Side-chain edits in a minibinder against ribosomal RNA large subunit methyltransferase H

The starting design is a helical minibinder of 65 residues, set against ribosomal RNA large subunit methyltransferase H from Bdellovibrionales.

The starting design: MEEFFKEKKPLFKLLLEAFIKLVKRKGKVSEKTIKSFVEMMEFVKEHWPELYEKLKKRLIEALNS

The target: MKFILYNLATAKEPWADEVSELYKKKISFFIPFDIQSLKAKKSAREDADFKRNEESELILKNINSDDYVVLFDERGSVLDSIQFSKKVENILGSSKKRAIFIIGGAFGVNEEVRKRADLKVALSPMVMNHLMAQAMSLEQIYRAFTIIKKIPYHNI

Co-folded model of the target and the binder:
Amino acid sequence: MKFILYNLATAKEPWADEVSELYKKKISFFIPFDIQSLKAKKSAREDADFKRNEESELILKNINSDDYVVLFDERGSVLDSIQFSKKVENILGSSKKRAIFIIGGAFGVNEEVRKRADLKVALSPMVMNHLMAQAMSLEQIYRAFTIIKKIPYHNI
Amino acid sequence: MEEFFKEKKPLFKLLLEAFIKLVKRKGKVSEKTIKSFVEMMEFVKEHWPELYEKLKKRLIEALNS
């Protein structure tokens, strides 16, 4: 099985990229893991609804029907780290070939993405910029593996 | 709520250290990144004051280098 995080950010932030690569390396110790940037074609339209739908269509084009899809979204279920680790463990025990983790962009995702998601999770009750949300998602995934493998990280 | 963020101390440390490293190298920093950094430093100051003081010292050194 392979885990993939889809990133919709178009602007590069070197500090965020450095932290993301660190967590990619940490997670890759446990499972084949990649972070893929999905880049929508440049558009003159700036309105949030248009960008949300364009990004959502791009996400859906990159998801197979037999993928397990996890959406990180503030409207999702609030899970603590133990509860989230149990969800990850269930995914690992499935016959799925890929688990796709999606962070809603600055404009969020549309209803088609929400309906496609097999699991919807809120990572923080506070509204965060999308680069912090990405870092939080990566850390939570890593923490889930440390709990599953009983590595002393979660309670320190 | 507070318990959720308490387990995130290692993440905040990594993010803030990466920002300080970027400042030391005089890399380009967006206004959005500066705002995020300030918000994270305020959270660290409130919850982990010893870590805050270490990071503040490193930031001042990076600005003066």

The binder's first helix lays L11, L14 and L15 along a hydrophobic surface that includes target V19, Y23, A135 and M136, with salt bridges on either side. Its second helix reaches target E13, W15, N129 and M132. Every structure and every effect on binding here comes from computation, not experiment. Each step edits the best design so far, called the template.

1. Binder M40, in the second helix, rests against target M132. Would M40I change predicted binding? No, hardly at all, so the template stays. Isoleucine keeps that contact and also reaches target W15, which suggests that either hydrophobic side chain serves.

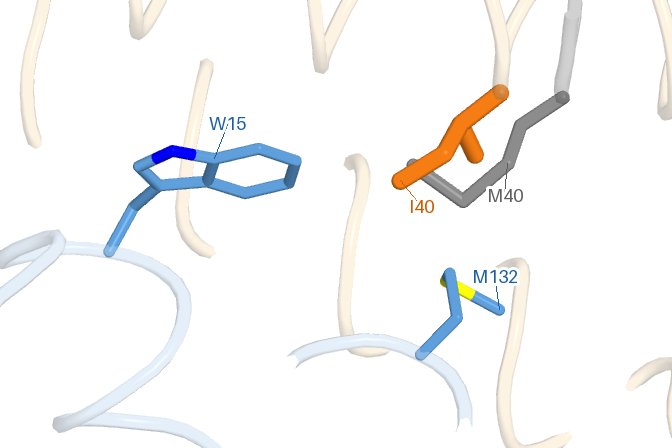
M40I, with the old side chain in gray, the new in orange, and target W15 and M132 in blue. These views use one predicted model apiece and draw its polar contacts as dashes; the text goes by what most predictions agree on, which may be fewer bonds.

2. In the binder's first helix, K9 has no lasting contact with the target, while K21 forms a salt bridge with target E18. Is K9E/K21R predicted to bind more tightly than the template? Yes, far more tightly, and both edits are carried forward. R21 keeps the bridge, E9 stays unengaged, and the binder shifts, bringing its F12 against target M132 and its L14 against target V19. Arginine's broad charged group may allow better seating, but neither edit is tested alone.

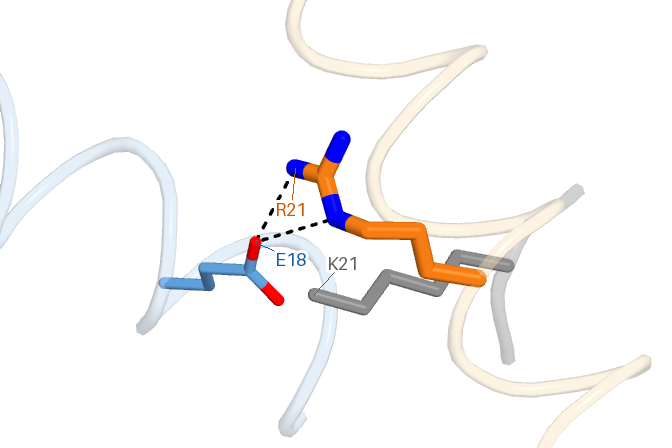
K21R beside target E18.

3. Binder F4, early in the first helix, touches target L123, S124 and M136. Should we expect F4I to leave binding intact, or change it? The prediction leaves it intact, and the template stands. Isoleucine makes no lasting target contact, so the ring's contribution appears dispensable.

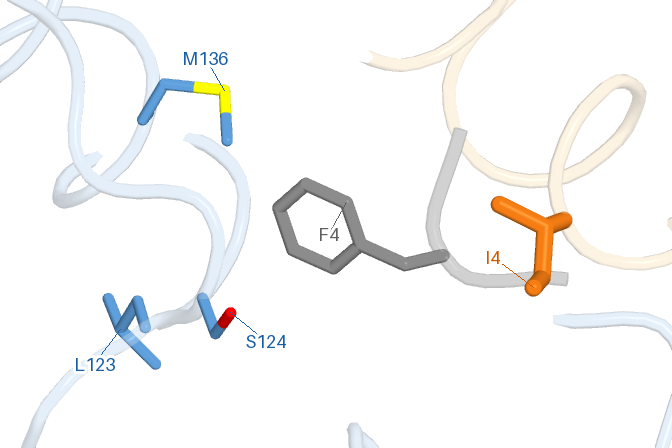
F4I with target L123, S124 and M136.

4. Binder F37, in the second helix, leans on target W15. Does F37L show enhanced predicted affinity? No, it is greatly diminished. Leucine loses touch with the tryptophan, and binder L22 leaves target P14. The larger aromatic ring probably fills space around target W15 that leucine cannot.

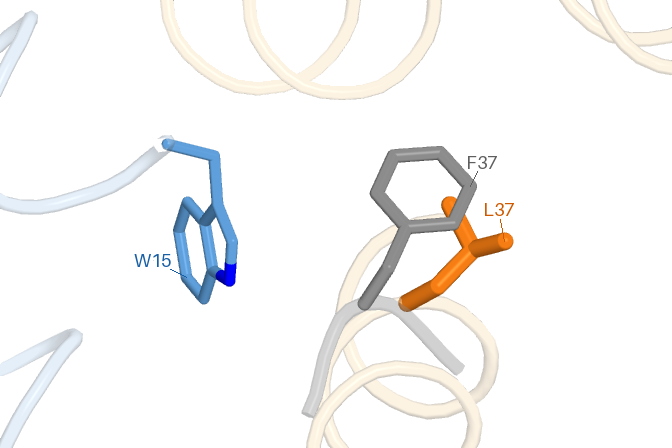
F37L beside target W15.

5. Binder K8 lies against target M136, forms a salt bridge with E139 and a hydrogen bond with Q140, and sits near the like-charged R143. Were the binder to carry K8H, how would it fare? Likely on par with the template, which is kept. Histidine still touches target M136 and hydrogen-bonds to E139 and Q140, so polar bonding may substitute for a full positive charge.

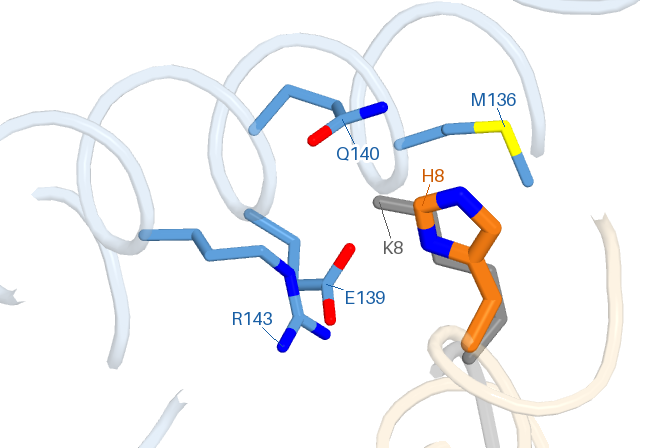
K8H among target M136, E139, Q140 and R143.

6. Binder F19, in the first helix, meets target W15, while binder K32, in the second, only grazes target A11, K12 and E13. Would F19I/K32Y bind any differently? Yes, much more weakly in the model. I19 still meets the tryptophan and Y32 rests on target E13, but binder S36 loses its hydrogen bond to target W15. The fit around that ring may be disturbed, through either edit.

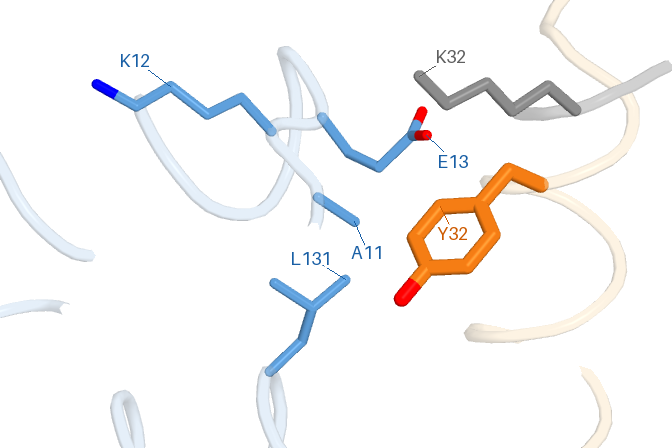
K32Y with target A11, K12, E13 and L131.

7. Binder K8 and R21 pair with target E139 and E18, respectively. Is K8E/R21V expected to bind more tightly? No, far less tightly. The variant cannot be placed reliably, so its contacts are unknown. Plausibly, glutamate repels target E139 while valine forfeits the other bridge.

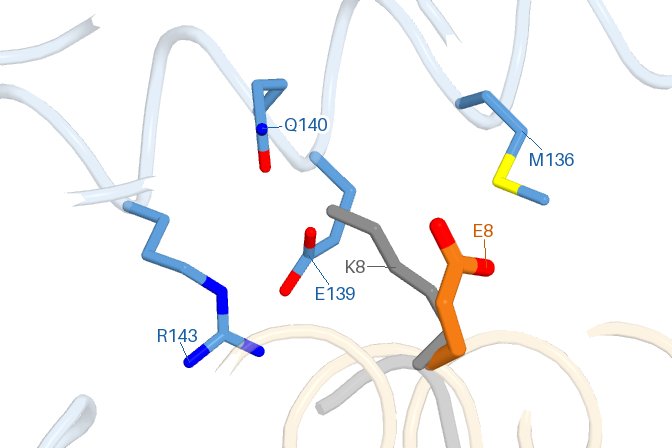
K8E, with the variant laid onto the earlier design's pose, near target M136, E139, Q140 and R143.

8. In the first helix, binder E7 hydrogen-bonds to target S81 and touches R143 and H154, while binder A18 sits against target W15. Should we expect E7H/A18W to change binding? Yes, and the predicted change is much for the worse. H7 bonds to target H154 instead of S81, W18 lies on target E18 and L22, and binder K8 loses its polar links to target E139 and Q140. The bulky tryptophan may displace the helix, though histidine could share the blame.

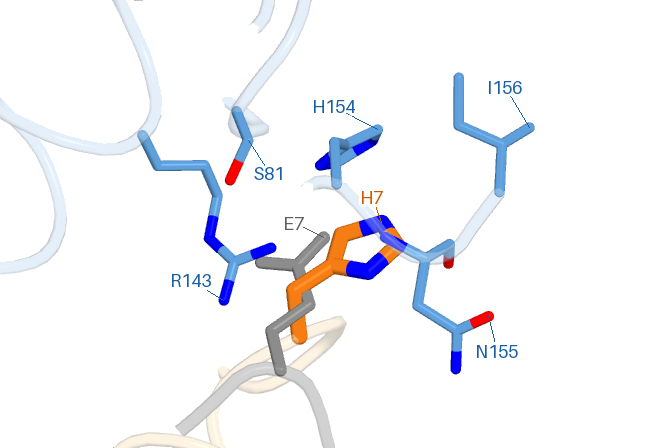
E7H with target S81, R143 and H154.

9. Binder H47, in the second helix, touches target M126. Does H47V enhance computed affinity? Yes, and the edit joins the template. Valine keeps the contact, binder F43 also reaches that methionine, and binder E7 gains a salt bridge with target R143. A compact nonpolar side chain probably suits methionine better than polar histidine does.

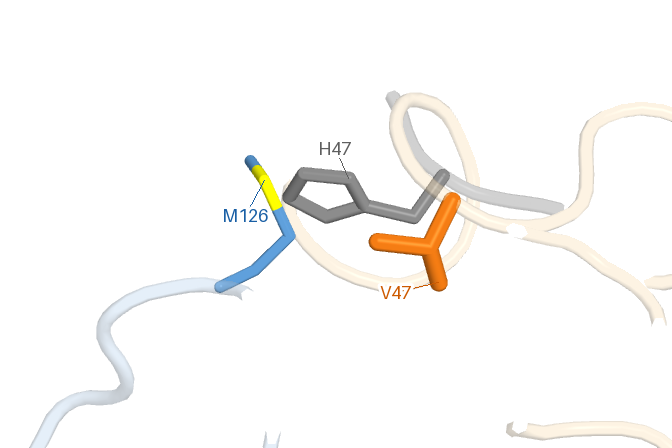
H47V beside target M126.

10. Binder K54, in the third helix, has no stable partner on the target. How would a binder carrying K54E fare? Likely level with the template, which stays. Glutamate finds no partner either, presumably why the charge reversal matters so little.

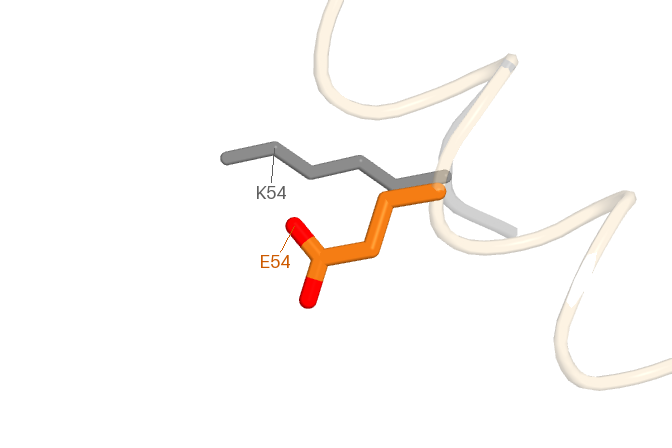
K54E, with no target residue near enough to draw.

11. Binder F4 now nestles against target V78, L123, S124 and P125, and binder E46 against target M126. Would F4Y/E46K alter predicted binding? Yes, it weakens it. Tyrosine hydrogen-bonds to the backbone of target L123, and K46 retains the methionine contact. Burying a hydroxyl may cost more than its bond repays, but the charge reversal could also matter.

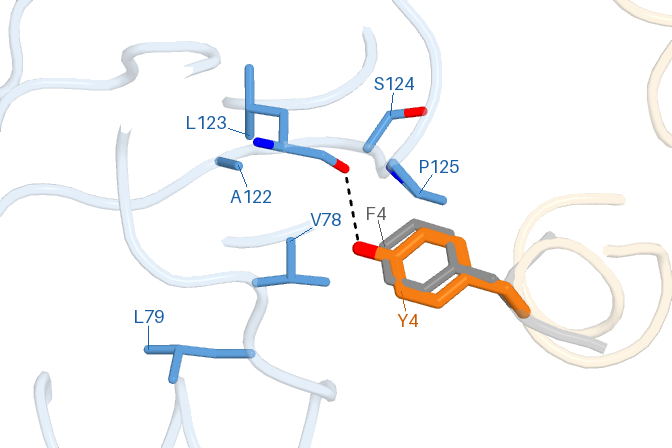
F4Y with target V78, L123, S124 and P125.

12. Binder S36, in the second helix, touches target E13 and hydrogen-bonds to target W15. Does S36G bind more tightly in the model? No, less tightly. Glycine merely brushes the tryptophan. The missing hydrogen bond is a likely cause, perhaps along with glycine's tendency to loosen helices.

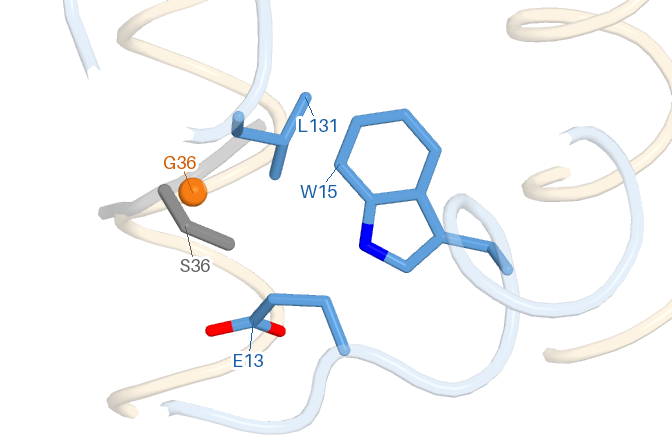
S36G with target E13, W15 and L131.

13. Binder L22 covers target P14 and W15, at the opposite end of the first helix from F4 and its contacts around target P125. Should we expect F4Y/L22F to leave binding intact? No, the prediction changes for the worse. Y4 again bonds to target L123 and F22 keeps leucine's partners, but binder T33 loses its hydrogen bond to target E13. The larger ring may crowd that corner, or the tyrosine may account for the loss.

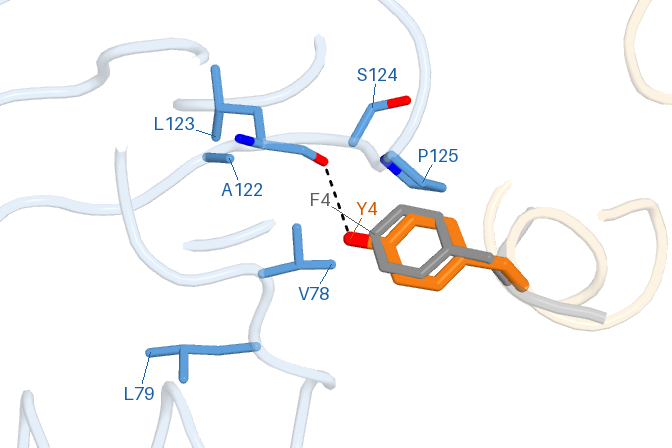
F4Y near target V78, L79 and A122 through P125.

14. Binder T33, in the second helix, hydrogen-bonds to target E13, while binder F4 lies along the target's L123 loop. Does F4Y/T33S show enhanced predicted affinity? No, diminished. Y4 makes the same backbone bond, and serine only skims target E13, P14 and W15. The lost threonine bond may matter. Tyrosine is also suspect, having recurred in weaker variants, though never alone.

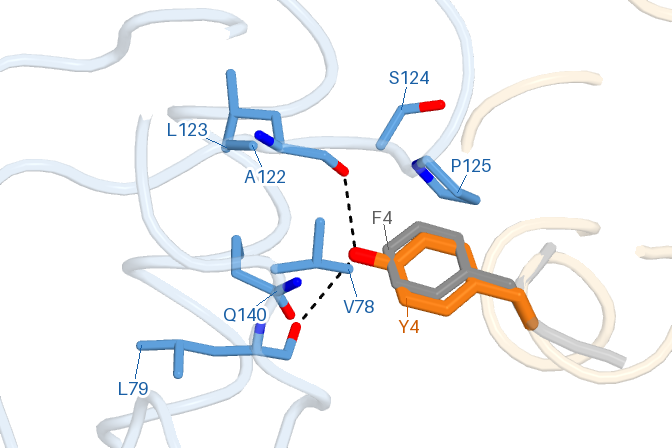
F4Y with target V78, L123, S124, P125 and Q140.

15. Binder F19 and S36 both engage target W15, and the serine also touches target E13. Were the binder to carry F19H/S36M, how would it fare? Likely far worse than the template. Both new residues touch the tryptophan, and methionine extends to target L131, but serine's hydrogen bond is gone, as are the salt bridges to target E139 and R143. Added polarity at one position or bulk at the other may unseat the binder.

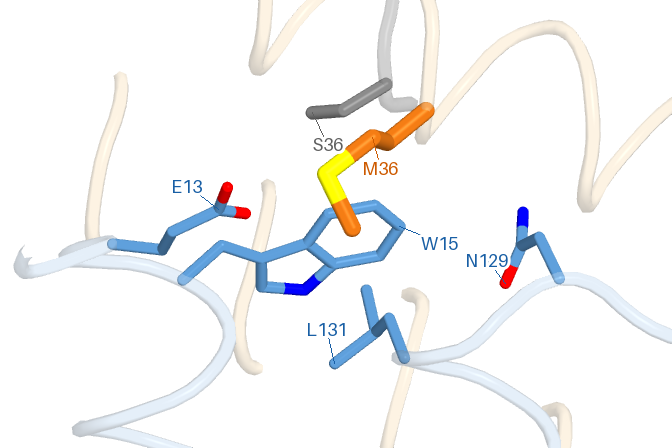
S36M with target E13, W15, N129 and L131.

16. Binder E7 bonds to target S81 and R143, and binder A18 fits against target W15 and E18. Would E7H/A18V bind any differently? Yes, it is predicted to bind more weakly. H7 gives up the serine bond and the salt bridge while reaching target H154 and N155, and valine adds target V19. Binder K8 again loses its bridge to target E139, so the new contacts may not repay the lost polar ones. The edits' separate effects are unknown.

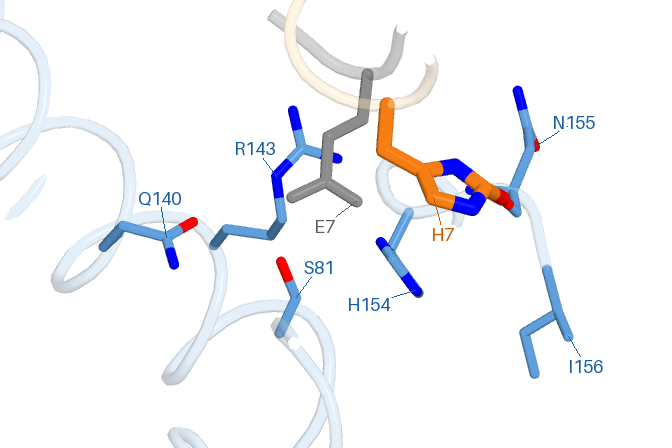
E7H with target S81, R143, H154 and N155.

17. Binder F4 lies against target V78 and the L123 loop, a helical turn from where binder E7 holds target S81 and R143. Is F4L/E7L computed to bind more tightly? No, far less tightly. L4 moves to target L79, F84 and Q140, while L7 keeps no lasting contact. Since F4I is tolerated on an earlier template, losing glutamate seems the likelier cause, though this step does not isolate it.

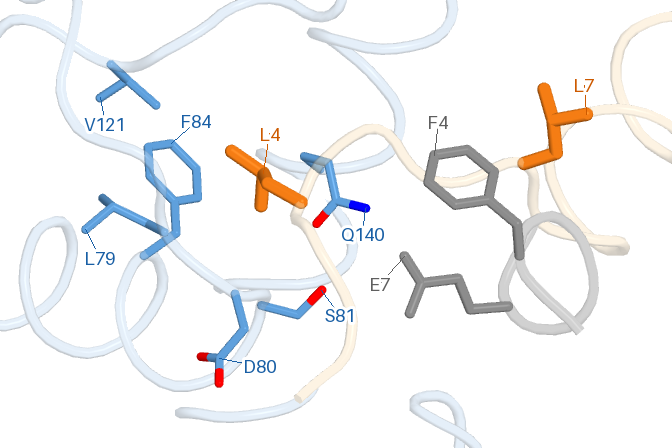
F4L/E7L, with the old binder laid onto the new pose, near target L79, S81, F84 and Q140.

The best design in the series carries K9E/K21R/H47V and is predicted to bind far better than the start.

Its sequence: MEEFFKEKEPLFKLLLEAFIRLVKRKGKVSEKTIKSFVEMMEFVKEVWPELYEKLKKRLIEALNS

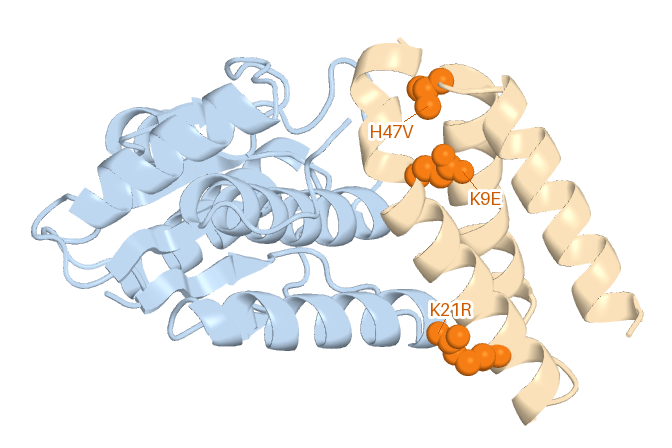
The final complex, with the target in pale blue, the binder in pale orange, and side chains that differ from the start as orange spheres.

What, then, does this target want from a binder? The predictions favor a hydrophobic center with polar anchors on either side. Binder L11, L14 and L15 supply the center, although no step tests them. The anchors are glutamate at binder position 7, lysine or histidine at 8, and arginine at 21, whose gain is seen only together with K9E.

Around target W15, the predictions favor aromatic F37 and hydrogen-bonding S36 on the binder. Paired edits suggest, less firmly, keeping binder A18 small and retaining its F19, L22 and T33. Against target M126, valine is preferred to histidine at binder position 47, while binder positions 4 and 40 tolerate isoleucine.

The predictions discourage trimming the side chains that hold target W15 and, more tentatively, crowding that ring, removing the polar anchors or placing tyrosine at binder position 4. An added contact is no gain by itself, so judge it alongside what the rest of the interface gives up.